# Mutating a nanobody against an archaeal CRM domain-containing protein

Target, an archaeal CRM domain-containing protein: MMDKVVLGRLALDIPVSVQVGKNGISDALLKELGILLKKRKLIKVRLLRSFLGTSEKKETIEHLATVTQSQVVFARGNTFALYREKL

Starting nanobody, numbered sequentially along the chain: QVQLVESGGGSVQAGGSLRLSCAASGQTSSVTVYGWFRQAPGKEREGVAALRVRGGDAYYADSVKGRFTVSLDNAKNTVYLQMNSLKPEDTALYYCAAFGLRLTAGGDIDIIAYWGQGTQVTVSA

The two are predicted to dock like this:
């Protein structure tokens, strides 16, 4: 089992793979996140200003982790990383 | 390939200090994060400290923060864990680990991990 201590440090070295903008949390976004997590296990997501002006950051991060069955291993500013070990 | 050899374990009374060493050899340029882990009997292995090679960003488990310090000597390719104010709860087999990222064909990202054999730390009351 990979530990958050290490995963958060590794996340500093990967690029943002997904941005969440004015279209918000759509079914298309959730499908994209699911596909990326299956392929990469560790992905970094940025919440754009166009999204944050209408939504809560912390609630969004927790929601996305829950629906994608992943763990939040890093969160700084408007960027966070999700890890899913299997699927 | 990366090989890791830990040393510096032993027995100490509560309140004491130990410094663990981890000599890394092989293709160490592929390593982006070094970590220290520990496993007590009957418990799951847990992360203790991690050090990002570039930039030196360090992270600690809450249970050891303020007492343990991770560092890297680049000239010797050696990672250290300075353990101060040791408690009986710190008794465990301590492992050094090295992690890198590998981009596969098709855009996948693999985390590659190398582990040492471990060094025992025993802290008596």
């Amino acid at each position: 089992m990979m530990d958050k201590v290490v995963l958060g440090r590794l996340a500093l070295d990967i690029p943002v793979s997904v941005q969440v903008g004015k279209n918000g949390i759509s079914d298309a976004l959730l499908k994209e996140l699911g596909i990326l997590l299956k392929k990469r296990k560790l992905i970094k997501v940025r919440l754009l200003r166009s999204f944050l002006g209408t939504s809560e950051k912390k609630e969004t991060i927790e929601h996305l982790a829950t629906v994608t069955q992943s763990q939040v291993v890093f969160a700084r500013g408007n960027t966070f990383a999700l890890y899913r070990e299997k699927l | 390939q990366v090989q890791l050899v830990e040393s510096g374990g032993g027995s100490v009374q509560a309140g004491g200090s130990l410094r663990l060493s981890c000599a890394a050899s092989g293709q160490t340029s592929s390593v982006t994060v070094y970590g220290w882990f520990r496993q007590a009997p009957g418990k799951e292995r847990e992360g203790v400290a991690a050090l990002r090679v570039r930039g030196g960003d360090a992270y600690y488990a809450d249970s050891v923060k303020g007492r343990f310090t991770v560092s890297l000597d680049n000239a010797k390719n050696t990672v250290y864990l300075q353990m101060n104010s040791l408690k009986p709860e710190d008794t465990a087999l301590y492992y050094c680990a090295a992690f890198g990222l590998r981009l596969t064909a098709g855009g996948d990202i693999d985390i590659i991990a190398y582990w040492g054999q471990g060094t025992q730390v025993t802290v008596s009351a």

All structures and binding changes here are computed predictions, not measurements.

## Candidate 1: p.Ile109Val

The nanobody's Ile109, in CDR3, rests against target Arg40. Shortening it to valine leaves predicted binding about the same. Val109 only grazes Arg40, so the lost contact seems to contribute little. The starting design remains the parent sequence.

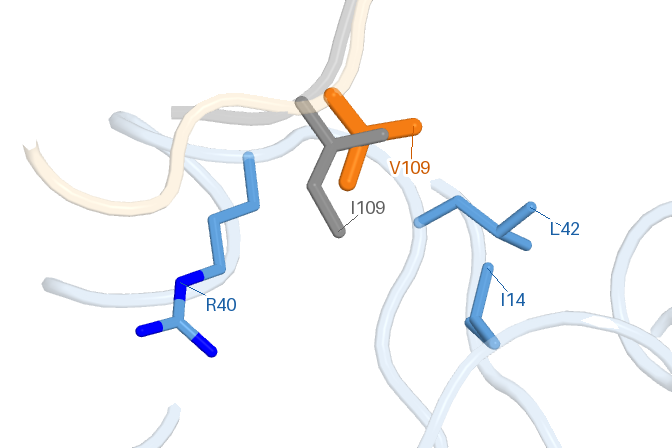
The site of p.Ile109Val near target Ile14, Arg40 and Leu42, with the old side chain gray, the new one orange and target residues blue. Throughout, dashed lines are the polar contacts of just the one model drawn; some don't hold up in repeat predictions, and the text doesn't count them.

## Candidate 2: p.Phe99Tyr and p.Ile109Ala

In CDR3, Phe99 contacts target Met2, Val6 and Leu10, while Ile109 meets target Arg40. The predicted effect of mutating both is neutral. Tyr99 keeps the same hydrophobic partners, probably because the ring is preserved, and Ala109 hardly reaches Arg40. Neither mutation is kept.

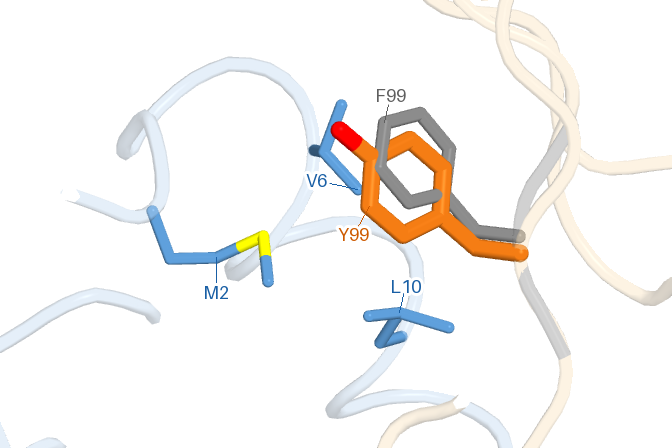
The site of p.Phe99Tyr with target Met2, Val6 and Leu10.

## Candidate 3: p.Gly56Glu and p.Ile109Leu

Gly56 in CDR2 has no consistent target contact, and Ile109 lies against target Arg40. This candidate is predicted to bind more tightly and becomes the parent sequence.

Glu56 finds no regular partner. Leu109 still meets Arg40 and adds a backbone-to-backbone hydrogen bond with target Lys39. Leucine branches farther from the backbone than isoleucine, which may let the loop settle better, though the two mutations are not tested separately.

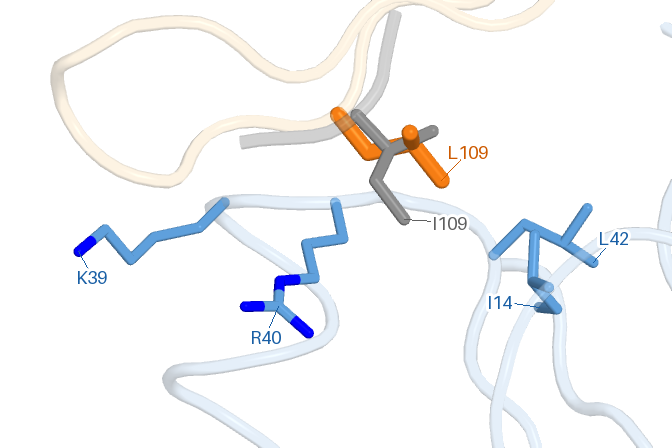
The site of p.Ile109Leu with target Ile14, Lys39, Arg40 and Leu42.

## Candidate 4: p.Phe99Tyr and p.Leu101Phe

Phe99 sits against target Met2, Val6 and Leu10, and its CDR3 neighbor Leu101 also touches Leu10. Predicted binding hardly moves, and the parent sequence stays.

Tyr99 retains its partners, Phe101 additionally reaches target Ile14, and nanobody Ile111 gains target Leu42. However, nanobody Leu109 loses its hold on target Lys39 and Arg40, so gains and losses may cancel.

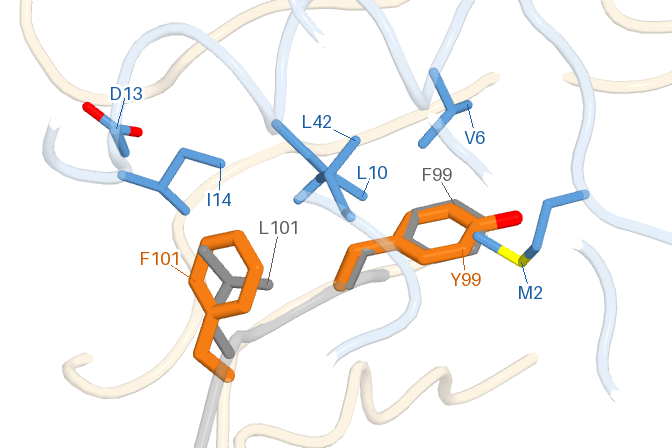
The sites of p.Phe99Tyr and p.Leu101Phe with target Met2, Val6, Leu10, Asp13, Ile14 and Leu42.

## Candidate 5: p.Leu103Asn and p.Asp108Tyr

Within CDR3, Leu103 makes no lasting target contact, while Asp108 leans on target Lys39. The predicted effect is positive, and both mutations join the parent sequence.

Asn103 hydrogen-bonds to target Arg40, whose side chain is a good donor for an amide oxygen. Tyr108 keeps the Lys39 contact, and its ring may suit lysine's long hydrocarbon stem. Either mutation could account for the gain.

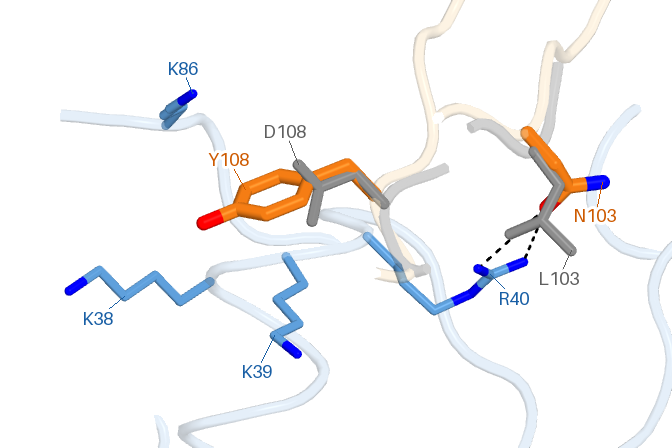
The sites of p.Asp108Tyr and p.Leu103Asn with target Lys38, Lys39, Arg40 and Lys86.

## Candidate 6: p.Asp57Glu and p.Asn103Leu

Asp57 in CDR2 touches target Arg9 and forms a salt bridge with it, and Asn103 hydrogen-bonds to target Arg40. With both replaced, the nanobody is predicted to bind more weakly, so the pair is dropped.

Glu57 pairs with target Arg76 instead. Leu103, whose side chain cannot hydrogen-bond, leaves Arg40, and nanobody Gly107 also loses its backbone bond to that residue. The loosened grip on Arg40 is a plausible cause, but the switched salt bridge could contribute.

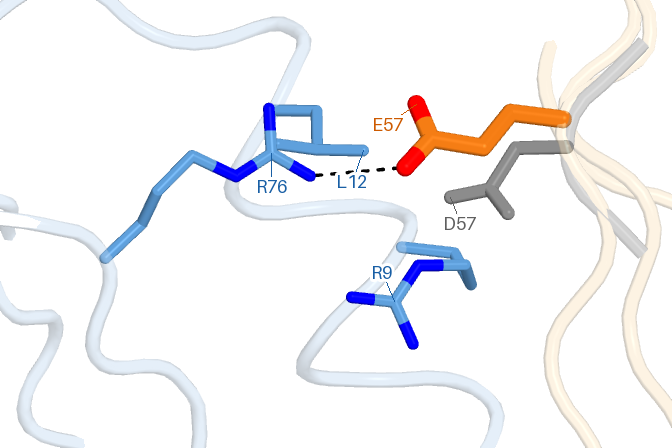
The site of p.Asp57Glu with target Arg9, Leu12 and Arg76.

## Candidate 7: p.Tyr59Asn

Tyr59 in CDR2 lies against Val5 and Arg9 on a target helix. With asparagine here, the nanobody is predicted to bind much more tightly, making this the new parent sequence.

Asn59 keeps both contacts and adds a hydrogen bond to the Val5 backbone. Nanobody Ala58 gains a backbone hydrogen bond to Arg9, and nanobody Leu101 reaches target Asp13, although Asp57 gives up its salt bridge to Arg9. The compact amide probably lets CDR2 fit more closely against the helix than the bulky ring does.

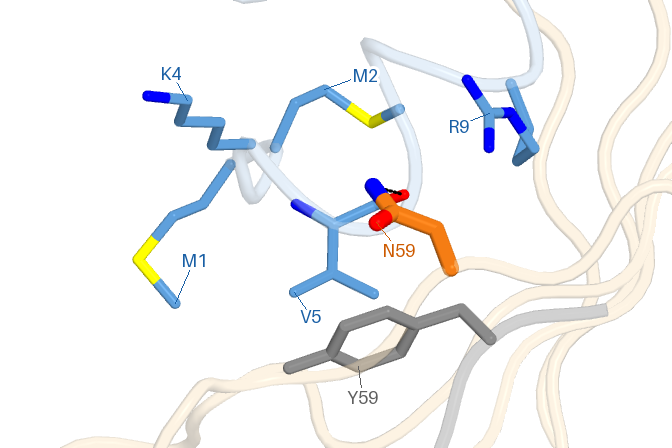
The site of p.Tyr59Asn with target Met1, Met2, Lys4, Val5 and Arg9.

## Candidate 8: p.Asn103Arg

Asn103 supplies a hydrogen bond to target Arg40. The predicted effect of arginine here is strongly negative, and the parent sequence stands. Arg103 puts a positive charge beside Arg40, and nanobody Leu109 loses its backbone bond with target Lys39. Repulsion probably unsettles this stretch of CDR3.

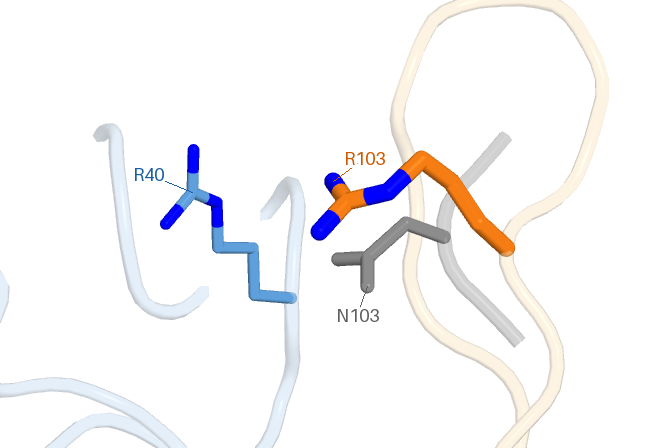
The site of p.Asn103Arg with target Arg40.

## Candidate 9: p.Asn103Arg and p.Tyr108Glu

Asn103 bonds to target Arg40, and Tyr108 rests against target Lys39. This combination is predicted to bind far more weakly and is discarded.

Arg103 again sits near a like charge, while Glu108 touches Lys39 without forming a salt bridge. Nanobody Gly106 and Gly107 lose their backbone bonds to Lys39 and Arg40, though Asp57 recovers its salt bridge with target Arg9. The added acid does not appear to offset the repulsion.

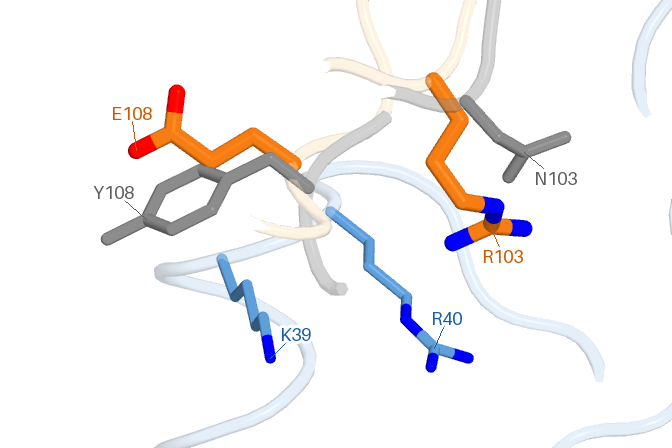
The sites of p.Tyr108Glu and p.Asn103Arg with target Lys39 and Arg40.

## Candidate 10: p.Asp57Glu

In the current parent sequence, Asp57 contacts target Leu12. Lengthening it to glutamate has no clear predicted effect and is not adopted. Glu57 merely brushes target Arg9. This tolerance points toward p.Asn103Leu as the costly mutation in candidate 6, although the parent sequence differs.

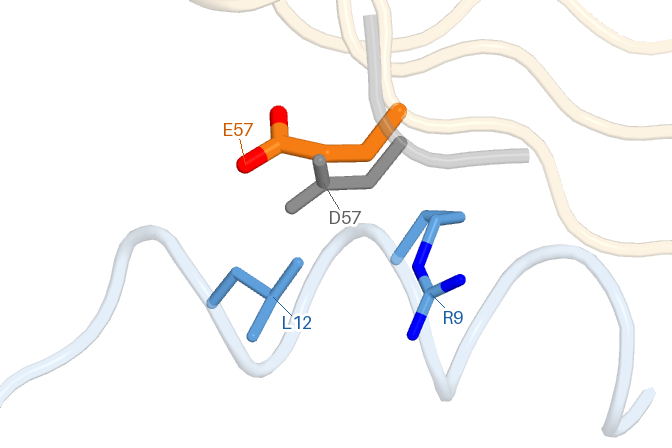
The site of p.Asp57Glu with target Arg9 and Leu12.

## Candidate 11: p.Thr32Lys and p.Arg54Ala

Thr32 in CDR1 skims target Leu10 and Asp13, while Arg54 in CDR2 has no stable target partner. Predicted binding is essentially unchanged, so neither mutation is retained.

Lys32 and nanobody Arg52 now lie against Asp13, and Ala54 stays clear of the target. Lys32 forms no salt bridge, which may be why the opposite charges bring no benefit.

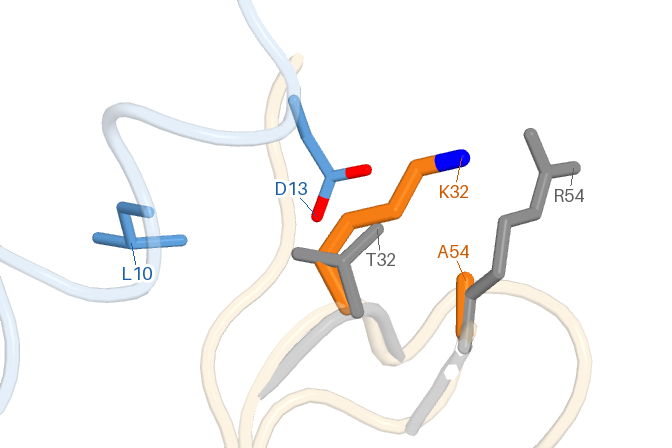
The sites of p.Thr32Lys and p.Arg54Ala with target Leu10 and Asp13.

## Candidate 12: p.Thr28Ile

Thr28 in CDR1 does not engage the target. The predicted effect of isoleucine is negligible, and the parent sequence is kept. Ile28 likewise has no partner, so its extra hydrophobic surface probably goes unused. Nanobody Ile111 loses contact with target Met2 at no evident cost.

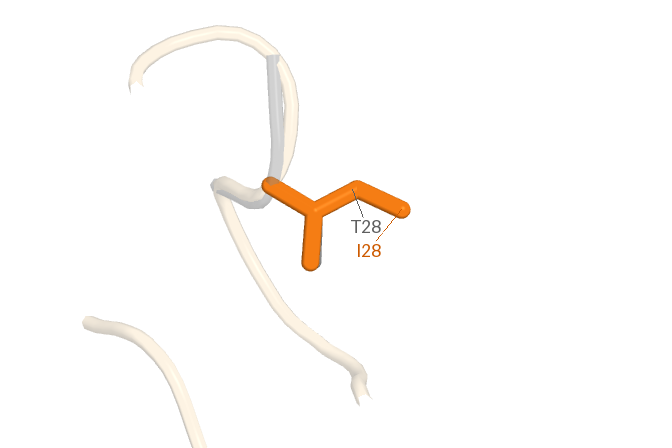
The site of p.Thr28Ile, with no target residue close enough to draw.

## Candidate 13: p.Thr28Ile and p.Asp57Glu

Thr28 lies away from the interface, while Asp57 touches target Leu12. Together, these mutations are predicted to bind about as well as the parent sequence, which stays. Ile28 remains uninvolved, and Glu57 meets target Arg9 and forms a salt bridge with target Arg76. That bridge may gain little because charged groups already interact well with water.

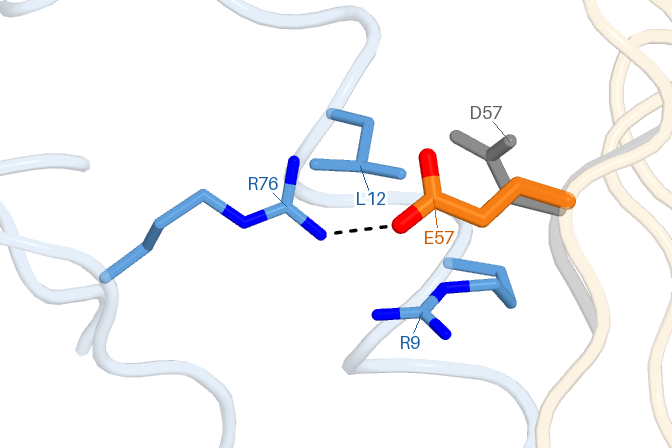
The site of p.Asp57Glu with target Arg9, Leu12 and Arg76.

## Candidate 14: p.Gly35Arg and p.Leu109Gly

Gly35 in CDR1 has no regular target contact. Leu109 rests on target Arg40 and shares a backbone hydrogen bond with target Lys39. The predicted effect is strongly negative, and the pair is set aside.

The modelled complex is too uncertain to assign new contacts. Arginine may crowd a site that holds only glycine, or Gly109 may make CDR3 too flexible, but both ideas are speculative.

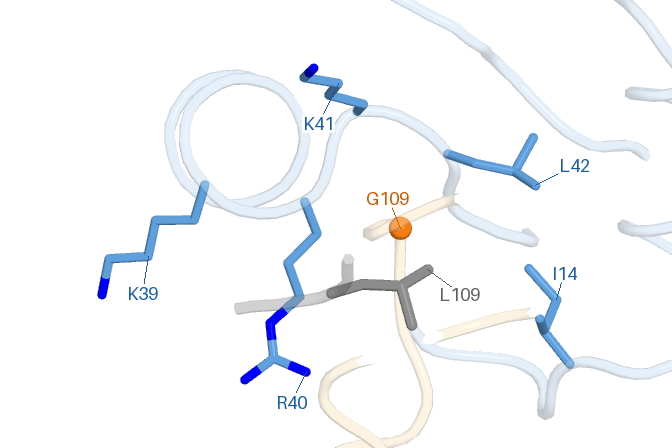
The site of p.Leu109Gly with target Ile14, Lys39, Arg40, Lys41 and Leu42.

## Candidate 15: p.Ala113Asp

Ala113, late in CDR3, makes no sustained contact with the target. Aspartate leaves predicted binding much as it is and is not carried forward. Asp113 appears too remote to pair with a target charge, and nanobody Ile111 again loses target Met2 without a clear penalty.

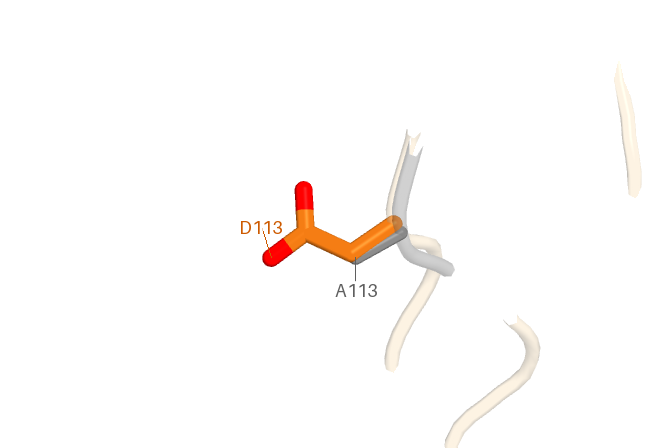
The site of p.Ala113Asp, with no target residue close enough to draw.

## Candidate 16: p.Phe99Trp and p.Gly107Thr

Phe99 contacts target Met2, Val6 and Leu10, and the Gly107 backbone hydrogen-bonds to target Arg40. This candidate is predicted to bind much more weakly, leaving the parent sequence in place.

Trp99 keeps the same partners, but Thr107 only skims Arg40, and nanobody Asn103 loses its bond there too. In CDR2, Ala50 loses target Arg9 and Arg52 loses its bond to the target's Leu12 backbone, while CDR3's Leu109 gains target Ile14. The larger ring may displace the nanobody, or threonine may disfavor a bend that glycine allows.

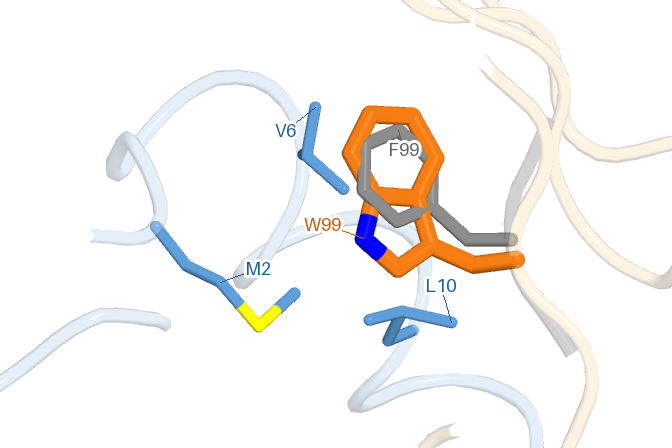
The site of p.Phe99Trp with target Met2, Val6 and Leu10.

## Candidate 17: p.Ser29Phe and p.Asp57Glu

Ser29 in CDR1 lacks a target partner, and Asp57 touches target Leu12. No appreciable change in binding is predicted, so the parent sequence is retained.

Phe29 stays off the target. Glu57 keeps Leu12 and forms a salt bridge with target Arg76, while nanobody Thr32 settles against target Leu10 and Asp13. The contacts do not explain why these additions bring no gain.

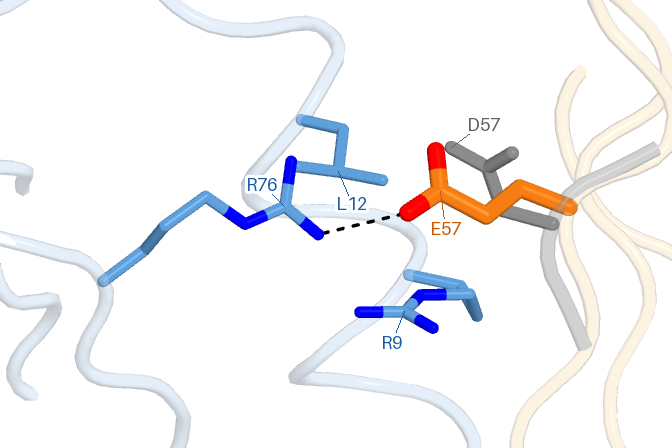
The site of p.Asp57Glu with target Arg9, Leu12 and Arg76.

## Candidate 18: p.Asn59Pro

Asn59 touches target Val5 and Arg9 and hydrogen-bonds to the Val5 backbone. Proline here has a large negative predicted effect and is not kept.

Pro59 touches both residues but cannot donate the hydrogen bond. Nanobody Ala50 loses target Arg9, Arg52 and Asp57 lose interactions with target Leu12, and Ile111 gains target Tyr83. Proline's rigid ring probably distorts CDR2, so being smaller than tyrosine is not enough.

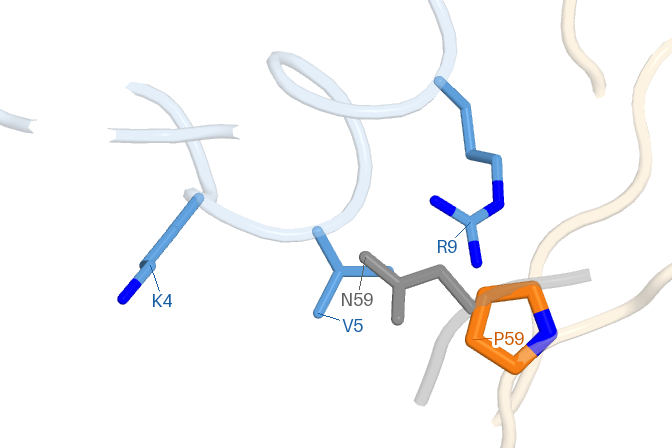
The site of p.Asn59Pro with target Lys4, Val5 and Arg9.

## The final sequence

Candidate 7 is the best design overall, carrying p.Gly56Glu, p.Tyr59Asn, p.Leu103Asn, p.Asp108Tyr and p.Ile109Leu. It is predicted to bind much more tightly than the starting nanobody, with a confidently modelled interface.

Final nanobody: QVQLVESGGGSVQAGGSLRLSCAASGQTSSVTVYGWFRQAPGKEREGVAALRVRGEDANYADSVKGRFTVSLDNAKNTVYLQMNSLKPEDTALYYCAAFGLRNTAGGYLDIIAYWGQGTQVTVSA

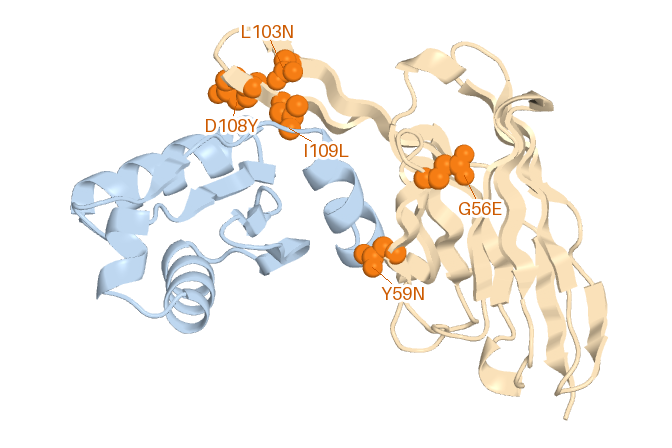
The final complex, with the target pale blue, the nanobody pale orange and side chains that differ from the start as orange spheres.

## What the predictions favor against this target

Along the target's N-terminal helix, the predictions favor a compact hydrogen-bonding side chain at nanobody position 59. Asparagine there, facing target Val5 and Arg9, gives the clearest predicted gain. Nanobody Val33, Phe37, Ala50, Phe99, Leu101 and Ile111 cover the hydrophobic patch around target Met2, Val5, Val6 and Leu10, and position 99 accepts phenylalanine or tyrosine. Nanobody Arg52 pairs with target Asp13.

At target Lys39 and Arg40, the predictions favor a neutral hydrogen-bond acceptor at nanobody position 103 and intact backbone bonds from Gly106, Gly107 and Leu109. Tyr108 and Leu109 fit well, though each enters alongside another mutation.

The predictions argue against positive charge at position 103 and proline at 59, and less firmly against leucine at 103. Trp99 with Thr107, and Arg35 with Gly109, are unfavorable as pairs. Swapping acids at position 57, or making the tested mutations at 28, 29, 32, 54 and 113, offers little predicted benefit.